Biochemist: The site on Prp, a ribosomal processing cysteine protease from Spirochaetota, mixes greasy side chains with acidic ones across a helix and a strand. How does a 65-residue minibinder cover the first kind without stranding the charges of the second?

The target is: MVKIAVVLDGNGCLSRMNLSGHAGYALKGADPACAAVTLLARTTARLVSSRTGWTVDGAALKPGNLSLVIIQRPGDTDEWLRGVTDTLMLALADIDEEFPGAITVSLEEIDNGS

The starting binder is: SSMRPYIKLMRAMLKQEPDKPTLESLKRVVERFMDRAEKRGEDGSEIYKAFAKILEEVEKRLEEA

The predicted pose of the binder on its target:
Amino acid sequence: MVKIAVVLDGNGCLSRMNLSGHAGYALKGADPACAAVTLLARTTARLVSSRTGWTVDGAALKPGNLSLVIIQRPGDTDEWLRGVTDTLMLALADIDEEFPGAITVSLEEIDNGS
Amino acid sequence: SSMRPYIKLMRAMLKQEPDKPTLESLKRVVERFMDRAEKRGEDGSEIYKAFAKILEEVEKRLEEA
């Protein structure tokens, strides 16, 4: 079972993302939902991390684990990041619809007082 | 700028019978989206009504927990 937690900033844009679970480095590809979420999370992390002027912390430390933190980004990048976030939200919902109960999603909003 | 992807995901989350901390986090997210819509004068929209229904369900479950 794969768990994905998404944290949105005050404008509804992706701020943090964590993928974790026991999809099992010992259990290959038996769970297509897990494969889909893993690809989605990895691609999202790669896309965000490739942006010039962004400070991003990300790690795929072990099989089935990925973390992403957007620490700092240039001003007025909300529109672009909103598009990435929309894609992430829709893709997660579509995966759940196709494979009900195969993934667990949590959604949070960061409140840093800024 | 559509909020439909967020609404679709939030509905999917509710079908999974989330635990109390997850419901509390979702409540805050929905409230923030509704607050922004209110400031833009969009509190009569279909999207706002969808968020309001989600919030009502979340609050109901939190009262039962």

Structural biologist: It lays its first helix along the target's helix and strand, and its second along the strand and a nearby loop. Every structure and binding effect here is computed, and none is measured.

Biochemist: Take the variant with Met3Ile and Arg32Lys. Is it a stronger binder than the starting design, or a weaker one?

Structural biologist: A much weaker one, by prediction. In the binder's second helix, Arg32 forms a salt bridge with the target's Glu109, while lysine keeps the charge but merely touches it. In the first helix, position 3 gives up a marginal contact, and Tyr6 loses its hydrogen bond to the target's Gly12 backbone. Either replacement could be responsible, and the starting design remains the current lead.

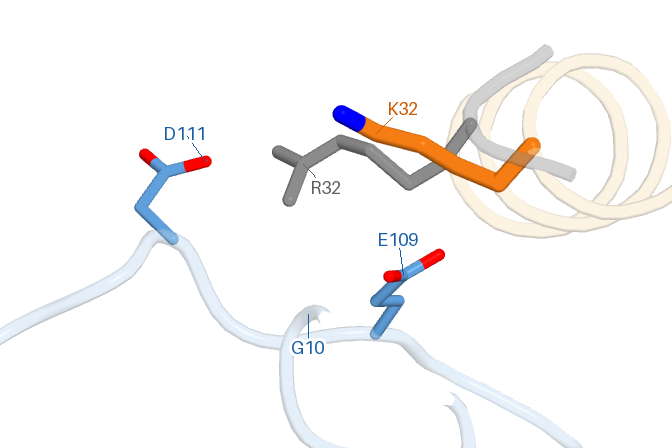
Arg32Lys near the target's Gly10, Glu109 and Asp111, with the old side chain gray, the new one orange and target residues blue. Throughout, dashed lines are the polar contacts of just the one model drawn; only those that persist from model to model count as bonds in the text.

Biochemist: How would you rate Pro5Ile with Ser25Gln?

Structural biologist: Harmful, the prediction suggests. Ile5 keeps proline's contacts with the target helix at Asp86 and Leu90 and adds Met89, while Gln25 hydrogen bonds to the target's Glu108. But the binder's Tyr6 loses its bond to Gly12, and its Leu9 leaves the target's Leu92. The local gains may come at the cost of how the first helix sits.

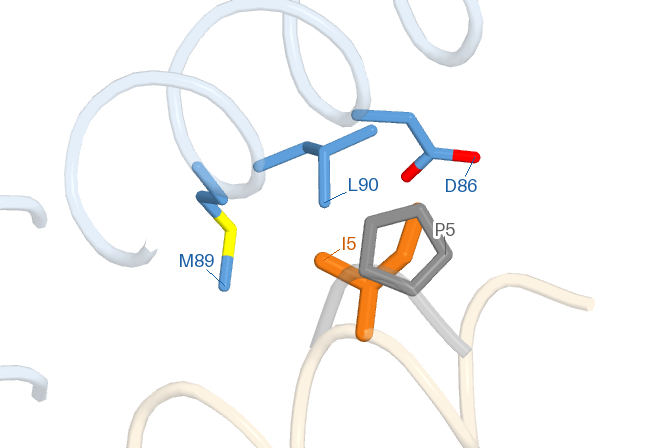
Pro5Ile beside the target's Asp86, Met89 and Leu90.

Biochemist: Will Ala12Ser and Arg32Glu let the binder engage more strongly?

Structural biologist: No, less strongly, as modelled. The binder adopts a different pose: position 12 moves from the target's Asp96 to Glu109, and position 32 from Glu109 to Leu90. In the old arrangement Glu32 would face another acid, so repulsion plausibly contributes.

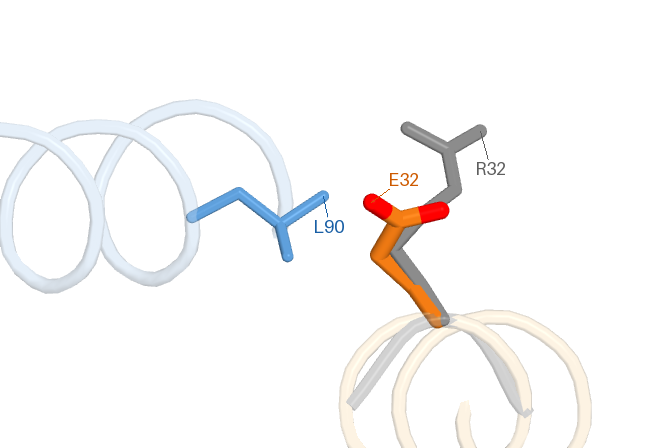
Arg32Glu with the target's Leu90, the old binder laid onto the new pose.

Biochemist: After Pro5Leu and Ala12Leu, how well does it bind?

Structural biologist: Probably far less well, and the prediction settles on no reliable pose. In the current lead, these compact first-helix residues lie against the target helix, Pro5 at Asp86 and Leu90, and Ala12 at Asp96. Leucines might crowd that surface, but without a pose this is conjecture.

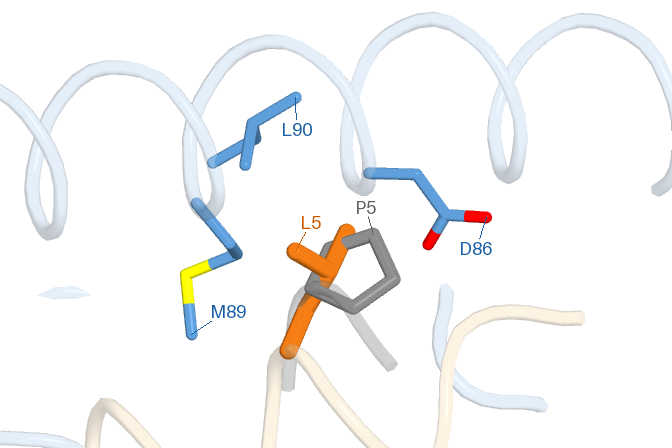
Pro5Leu with the target's Asp86, Met89 and Leu90.

Biochemist: Stronger or weaker with Ser2Asn and Leu9Phe?

Structural biologist: Much weaker in the prediction, with no trustworthy placement. Ser2, at the binder's tip, only grazes the target's Asp86. Leu9 nestles among the target's Met89, Leu92, Ala93 and Val105, a hydrophobic patch between helix and strand. I suspect a rigid ring fits there poorly, though the replacements are not separated.

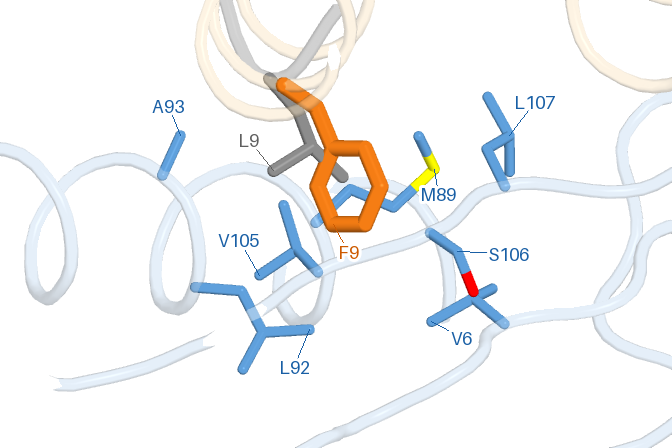
Leu9Phe among target residues including Met89, Leu92, Ala93 and Val105.

Biochemist: What is your rating of Val29Asn with Arg32Tyr?

Structural biologist: Very harmful, most likely, and the modelled docking becomes uncertain. The binder's Val29 rests on the target strand from Leu107 to Glu109. Asparagine puts a polar amide on that contact, while tyrosine removes the charge that pairs with Glu109. Both could loosen the second helix.

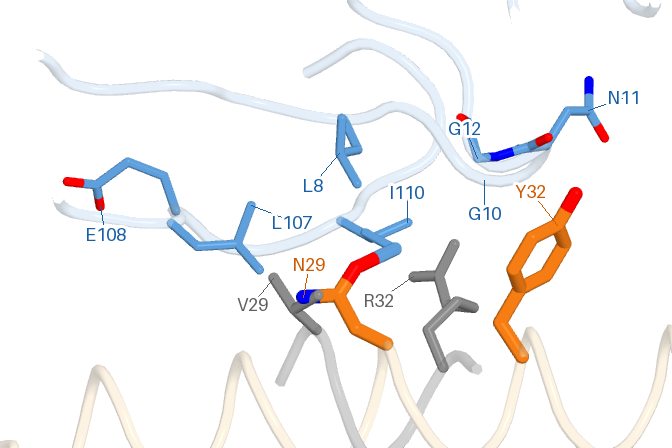
Arg32Tyr and Val29Asn near the target's Leu8, Gly10, Leu107 and Glu108.

Biochemist: Do Tyr6Met and Arg28Ala strengthen engagement?

Structural biologist: No, predicted binding falls sharply, leaving no dependable pose. The binder's Tyr6 touches the target's Leu8, Arg82, Thr85 and Met89 and hydrogen bonds to the Gly12 backbone. Methionine offers neither the ring nor the hydroxyl. Arg28 only brushes the target's Glu109, so the tyrosine is the likelier loss.

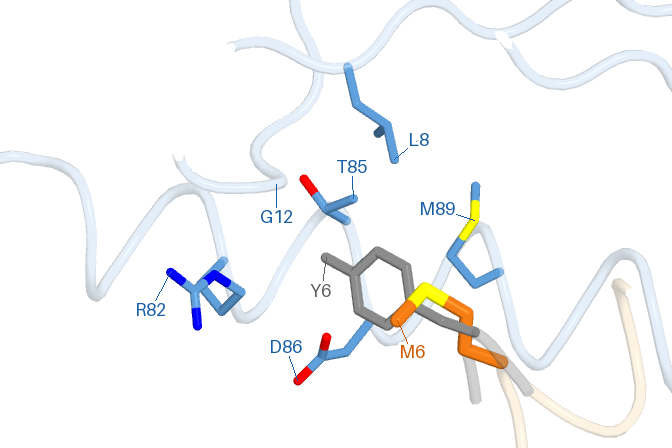
Tyr6Met laid onto the earlier pose, with the target's Leu8, Gly12, Arg82, Thr85 and Met89.

Biochemist: How does it bind after Ala12Gly and Gln16His?

Structural biologist: Less well, the model indicates. Gly12 of the binder hardly reaches the target's Asp96, and glycine tends to destabilize helices. Gln16 hydrogen bonds to both Asp96 and the target's Ile103 backbone; histidine keeps the former, drops the latter and touches Pro100. Tyr6 also trades its bond to the target's Gly12 for one to Asp86, suggesting that the helix shifts.

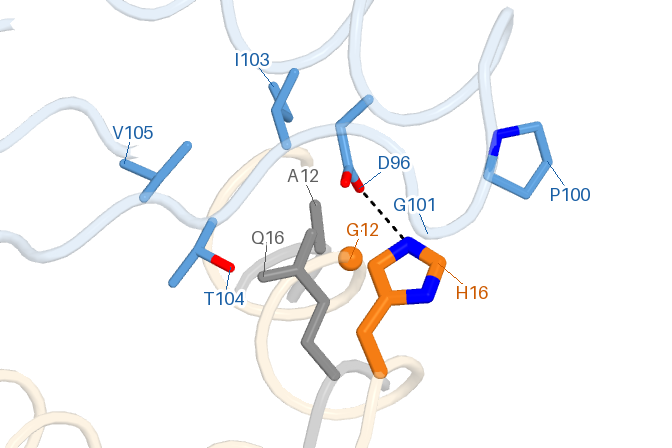
Gln16His and Ala12Gly near the target's Asp96, Pro100 and Ile103.

Biochemist: Which describes Met13Ile with Glu31Gln, stronger or weaker?

Structural biologist: Stronger, by prediction. Ile13, in the first helix, covers the same stretch of target strand as methionine, Val105 through Leu107. Its branched, less flexible side chain may seat better there. Position 31 has no lasting target contact either way, although removing a negative charge could help near an acidic surface. The binder's Ser25 gains a hydrogen bond to the Leu107 backbone, and its Arg28 now meets Glu109. Credit cannot be divided, and both replacements enter the current lead.

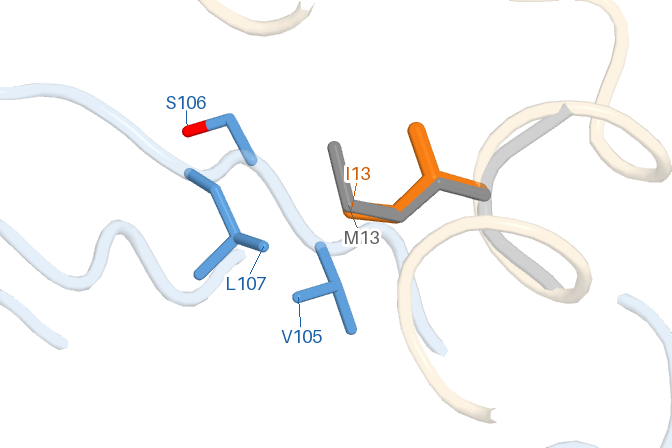
Met13Ile against the target's Val105, Ser106 and Leu107.

Biochemist: How do you rate Thr22Asp with Arg32Asn?

Structural biologist: Neutral for predicted binding, most likely. Thr22, early in the second helix, touches the target's Ser106, whereas aspartate forms a salt bridge with the target's Lys3. Asn32 replaces the salt bridge to Glu109 with a hydrogen bond. The new contacts of Ser25 and Arg28 disappear, so gains and losses may cancel. The current lead stands.

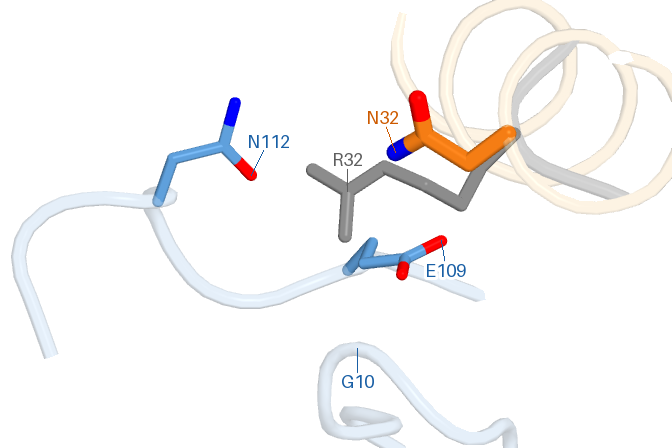
Arg32Asn near the target's Gly10, Glu109 and Asn112.

Biochemist: Will Ser25Tyr and Arg32Lys make it engage more strongly?

Structural biologist: No, far less strongly in the model, which finds no convincing pose. The binder's Ser25 sits close enough to the target strand to bond with the Leu107 backbone and touch Glu108, so tyrosine may lack room. Lys32 also appeared in an earlier, much weaker prediction and could share the blame.

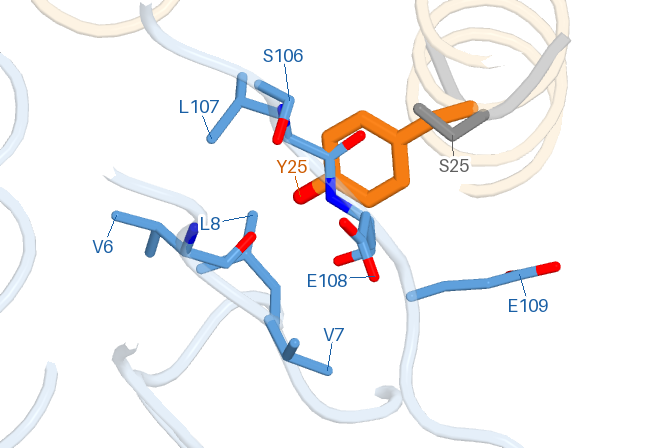
Ser25Tyr laid onto the earlier pose, near the target's Leu107, Glu108 and Glu109.

Biochemist: And how well does it bind after Lys8Arg and Ala12His?

Structural biologist: Probably far less well, as computed. Arg8 preserves lysine's contact with the target's Ala93 and its salt bridges to Asp94 and Glu97. His12 adds a hydrogen bond to Asp96 and reaches Val105. Yet the binder's Tyr6 loses its bonds to the target's Gly12 and Arg82 and turns to Asp86. Extra bulk may displace the helix, though the contacts hardly explain so large a drop.

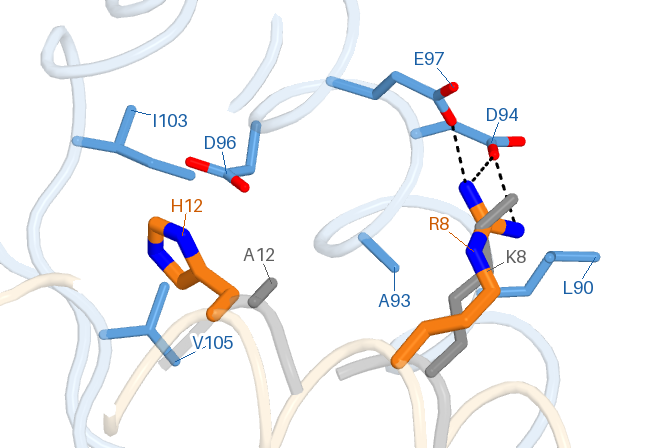
Lys8Arg and Ala12His near the target's Ala93, Asp94, Asp96, Glu97 and Val105.

Biochemist: Is the variant with Lys8Ile and Phe33His stronger or weaker?

Structural biologist: Much weaker, we would predict, and its position is unresolved. Isoleucine cannot pair with the target's Asp94 and Glu97 as Lys8 does. Phe33, in the second helix, covers the target's Leu8 and Gly12, where histidine is smaller and more polar. Either loss could matter.

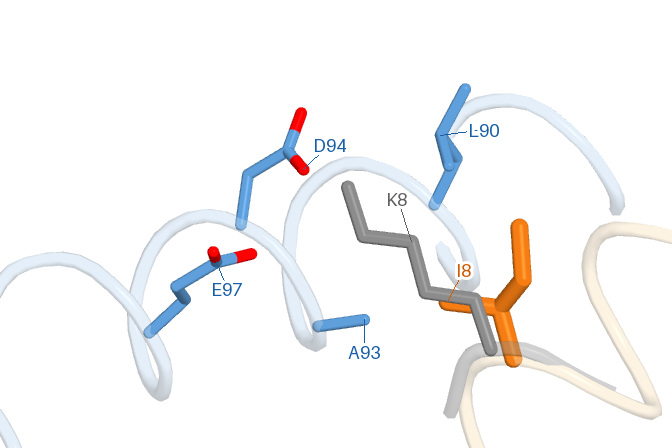
Lys8Ile near the target's Leu90, Ala93, Asp94 and Glu97.

Biochemist: How would you rate Thr22Ile with Arg32Asn?

Structural biologist: Beneficial, according to the prediction. Ile22 keeps threonine's contact with the target's Ser106, using a larger nonpolar surface. Asn32 again hydrogen bonds to Glu109, and the binder's Arg36 takes over the salt bridge as Arg28 lets go. This differs from the Thr22Asp variant only at position 22, so isoleucine is favored over aspartate there, though asparagine's own contribution is unknown. Both replacements join the current lead.

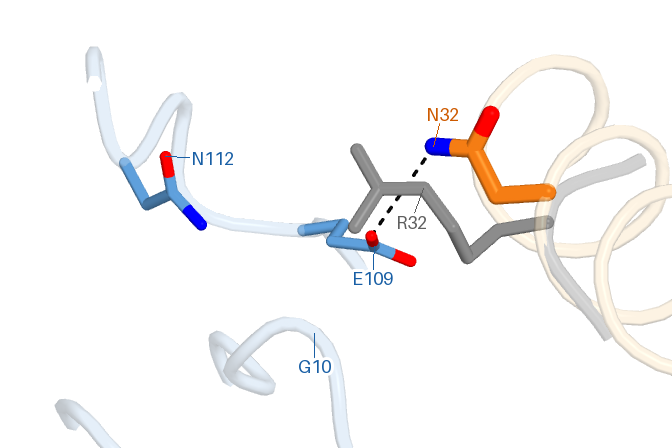
Arg32Asn with the target's Gly10, Glu109 and Asn112.

Biochemist: Do Pro5Met and Tyr6His tighten engagement?

Structural biologist: No, they are expected to weaken it. Met5 adds the target's Leu90 to proline's contact with Asp86. His6, however, retains only Met89 from tyrosine's partners, losing the bonds to Gly12 and Arg82. The binder's Leu9 and Ile13 also leave the target's Leu107, and its Phe33 leaves Leu8. The shorter ring may be unable to span this part of the site.

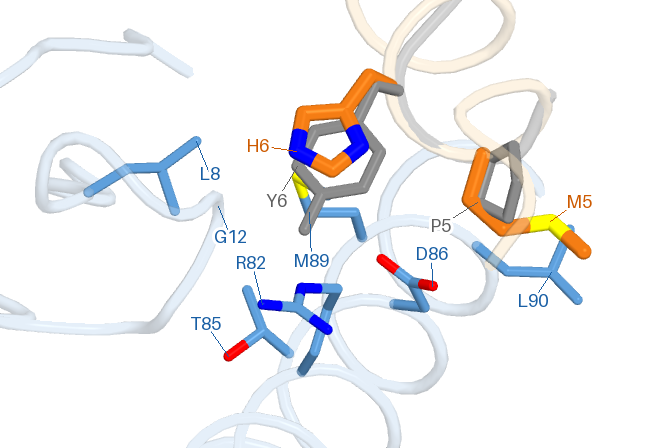
Tyr6His and Pro5Met near the target's Leu8, Gly12, Arg82, Asp86, Met89 and Leu90.

Biochemist: After Ser1Tyr and Arg36Ser, how well does it bind?

Structural biologist: Probably far less well, with no credible pose predicted. Ser1, at the binder's tip, hydrogen bonds to the target's Arg82, which a bulky tyrosine might disrupt. Arg36, in the second helix, bonds to the target's Gly10 backbone and pairs with Glu109. Serine is uncharged and probably too short to link them.

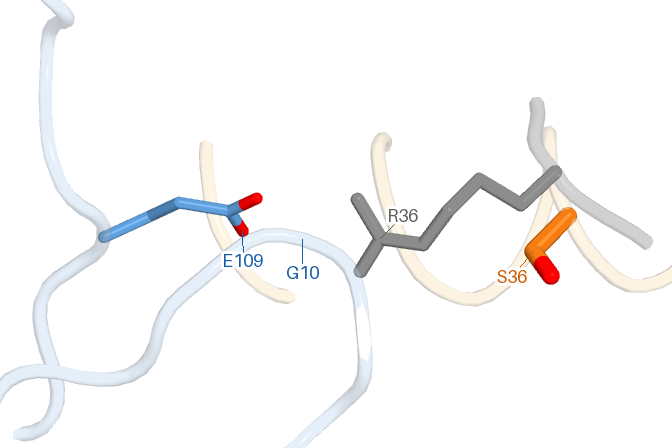
Arg36Ser near the target's Gly10 and Glu109.

Biochemist: Which design comes out best overall?

Structural biologist: The one carrying Met13Ile, Thr22Ile, Glu31Gln and Arg32Asn. It is predicted to bind far better than the start, with a confidently modelled interface.

Its sequence is: SSMRPYIKLMRAILKQEPDKPILESLKRVVQNFMDRAEKRGEDGSEIYKAFAKILEEVEKRLEEA

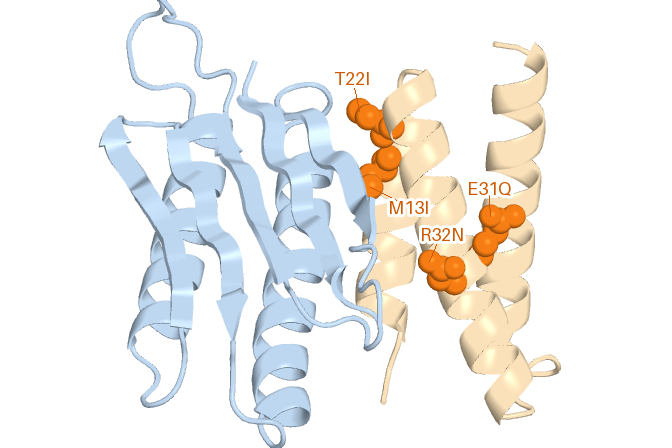
The whole final complex, with the target pale blue, the binder pale orange and side chains that differ from the start as orange spheres.

Biochemist: So what does this target want from a binder?

Structural biologist: The predictions favor a closely fitted hydrophobic center, though paired replacements leave individual preferences tentative. On the binder, that means Leu9 between the target's helix and strand, Ile13, Ile22 and Val29 along the strand, and Phe33 over the target's Leu8. Tyr6 supplies both a ring and hydrogen bonding, and every variant that loses its bond to the target's Gly12 fares worse.

Around that center, they favor partners for the target's acids: Lys8 for Asp94, Lys15 and Gln16 for Asp96, and Asn32 with Arg36 for Glu109. Gln16, Ser25 and Arg36 also hydrogen bond to the target's backbone.

They favor keeping the binder's Pro5, Ala12 and Ser25 compact, and avoiding a ring at position 9, an acid facing Glu109, or the loss of charge at positions 8 and 36. An added contact appears to be worth little if it unseats the rest of the helix.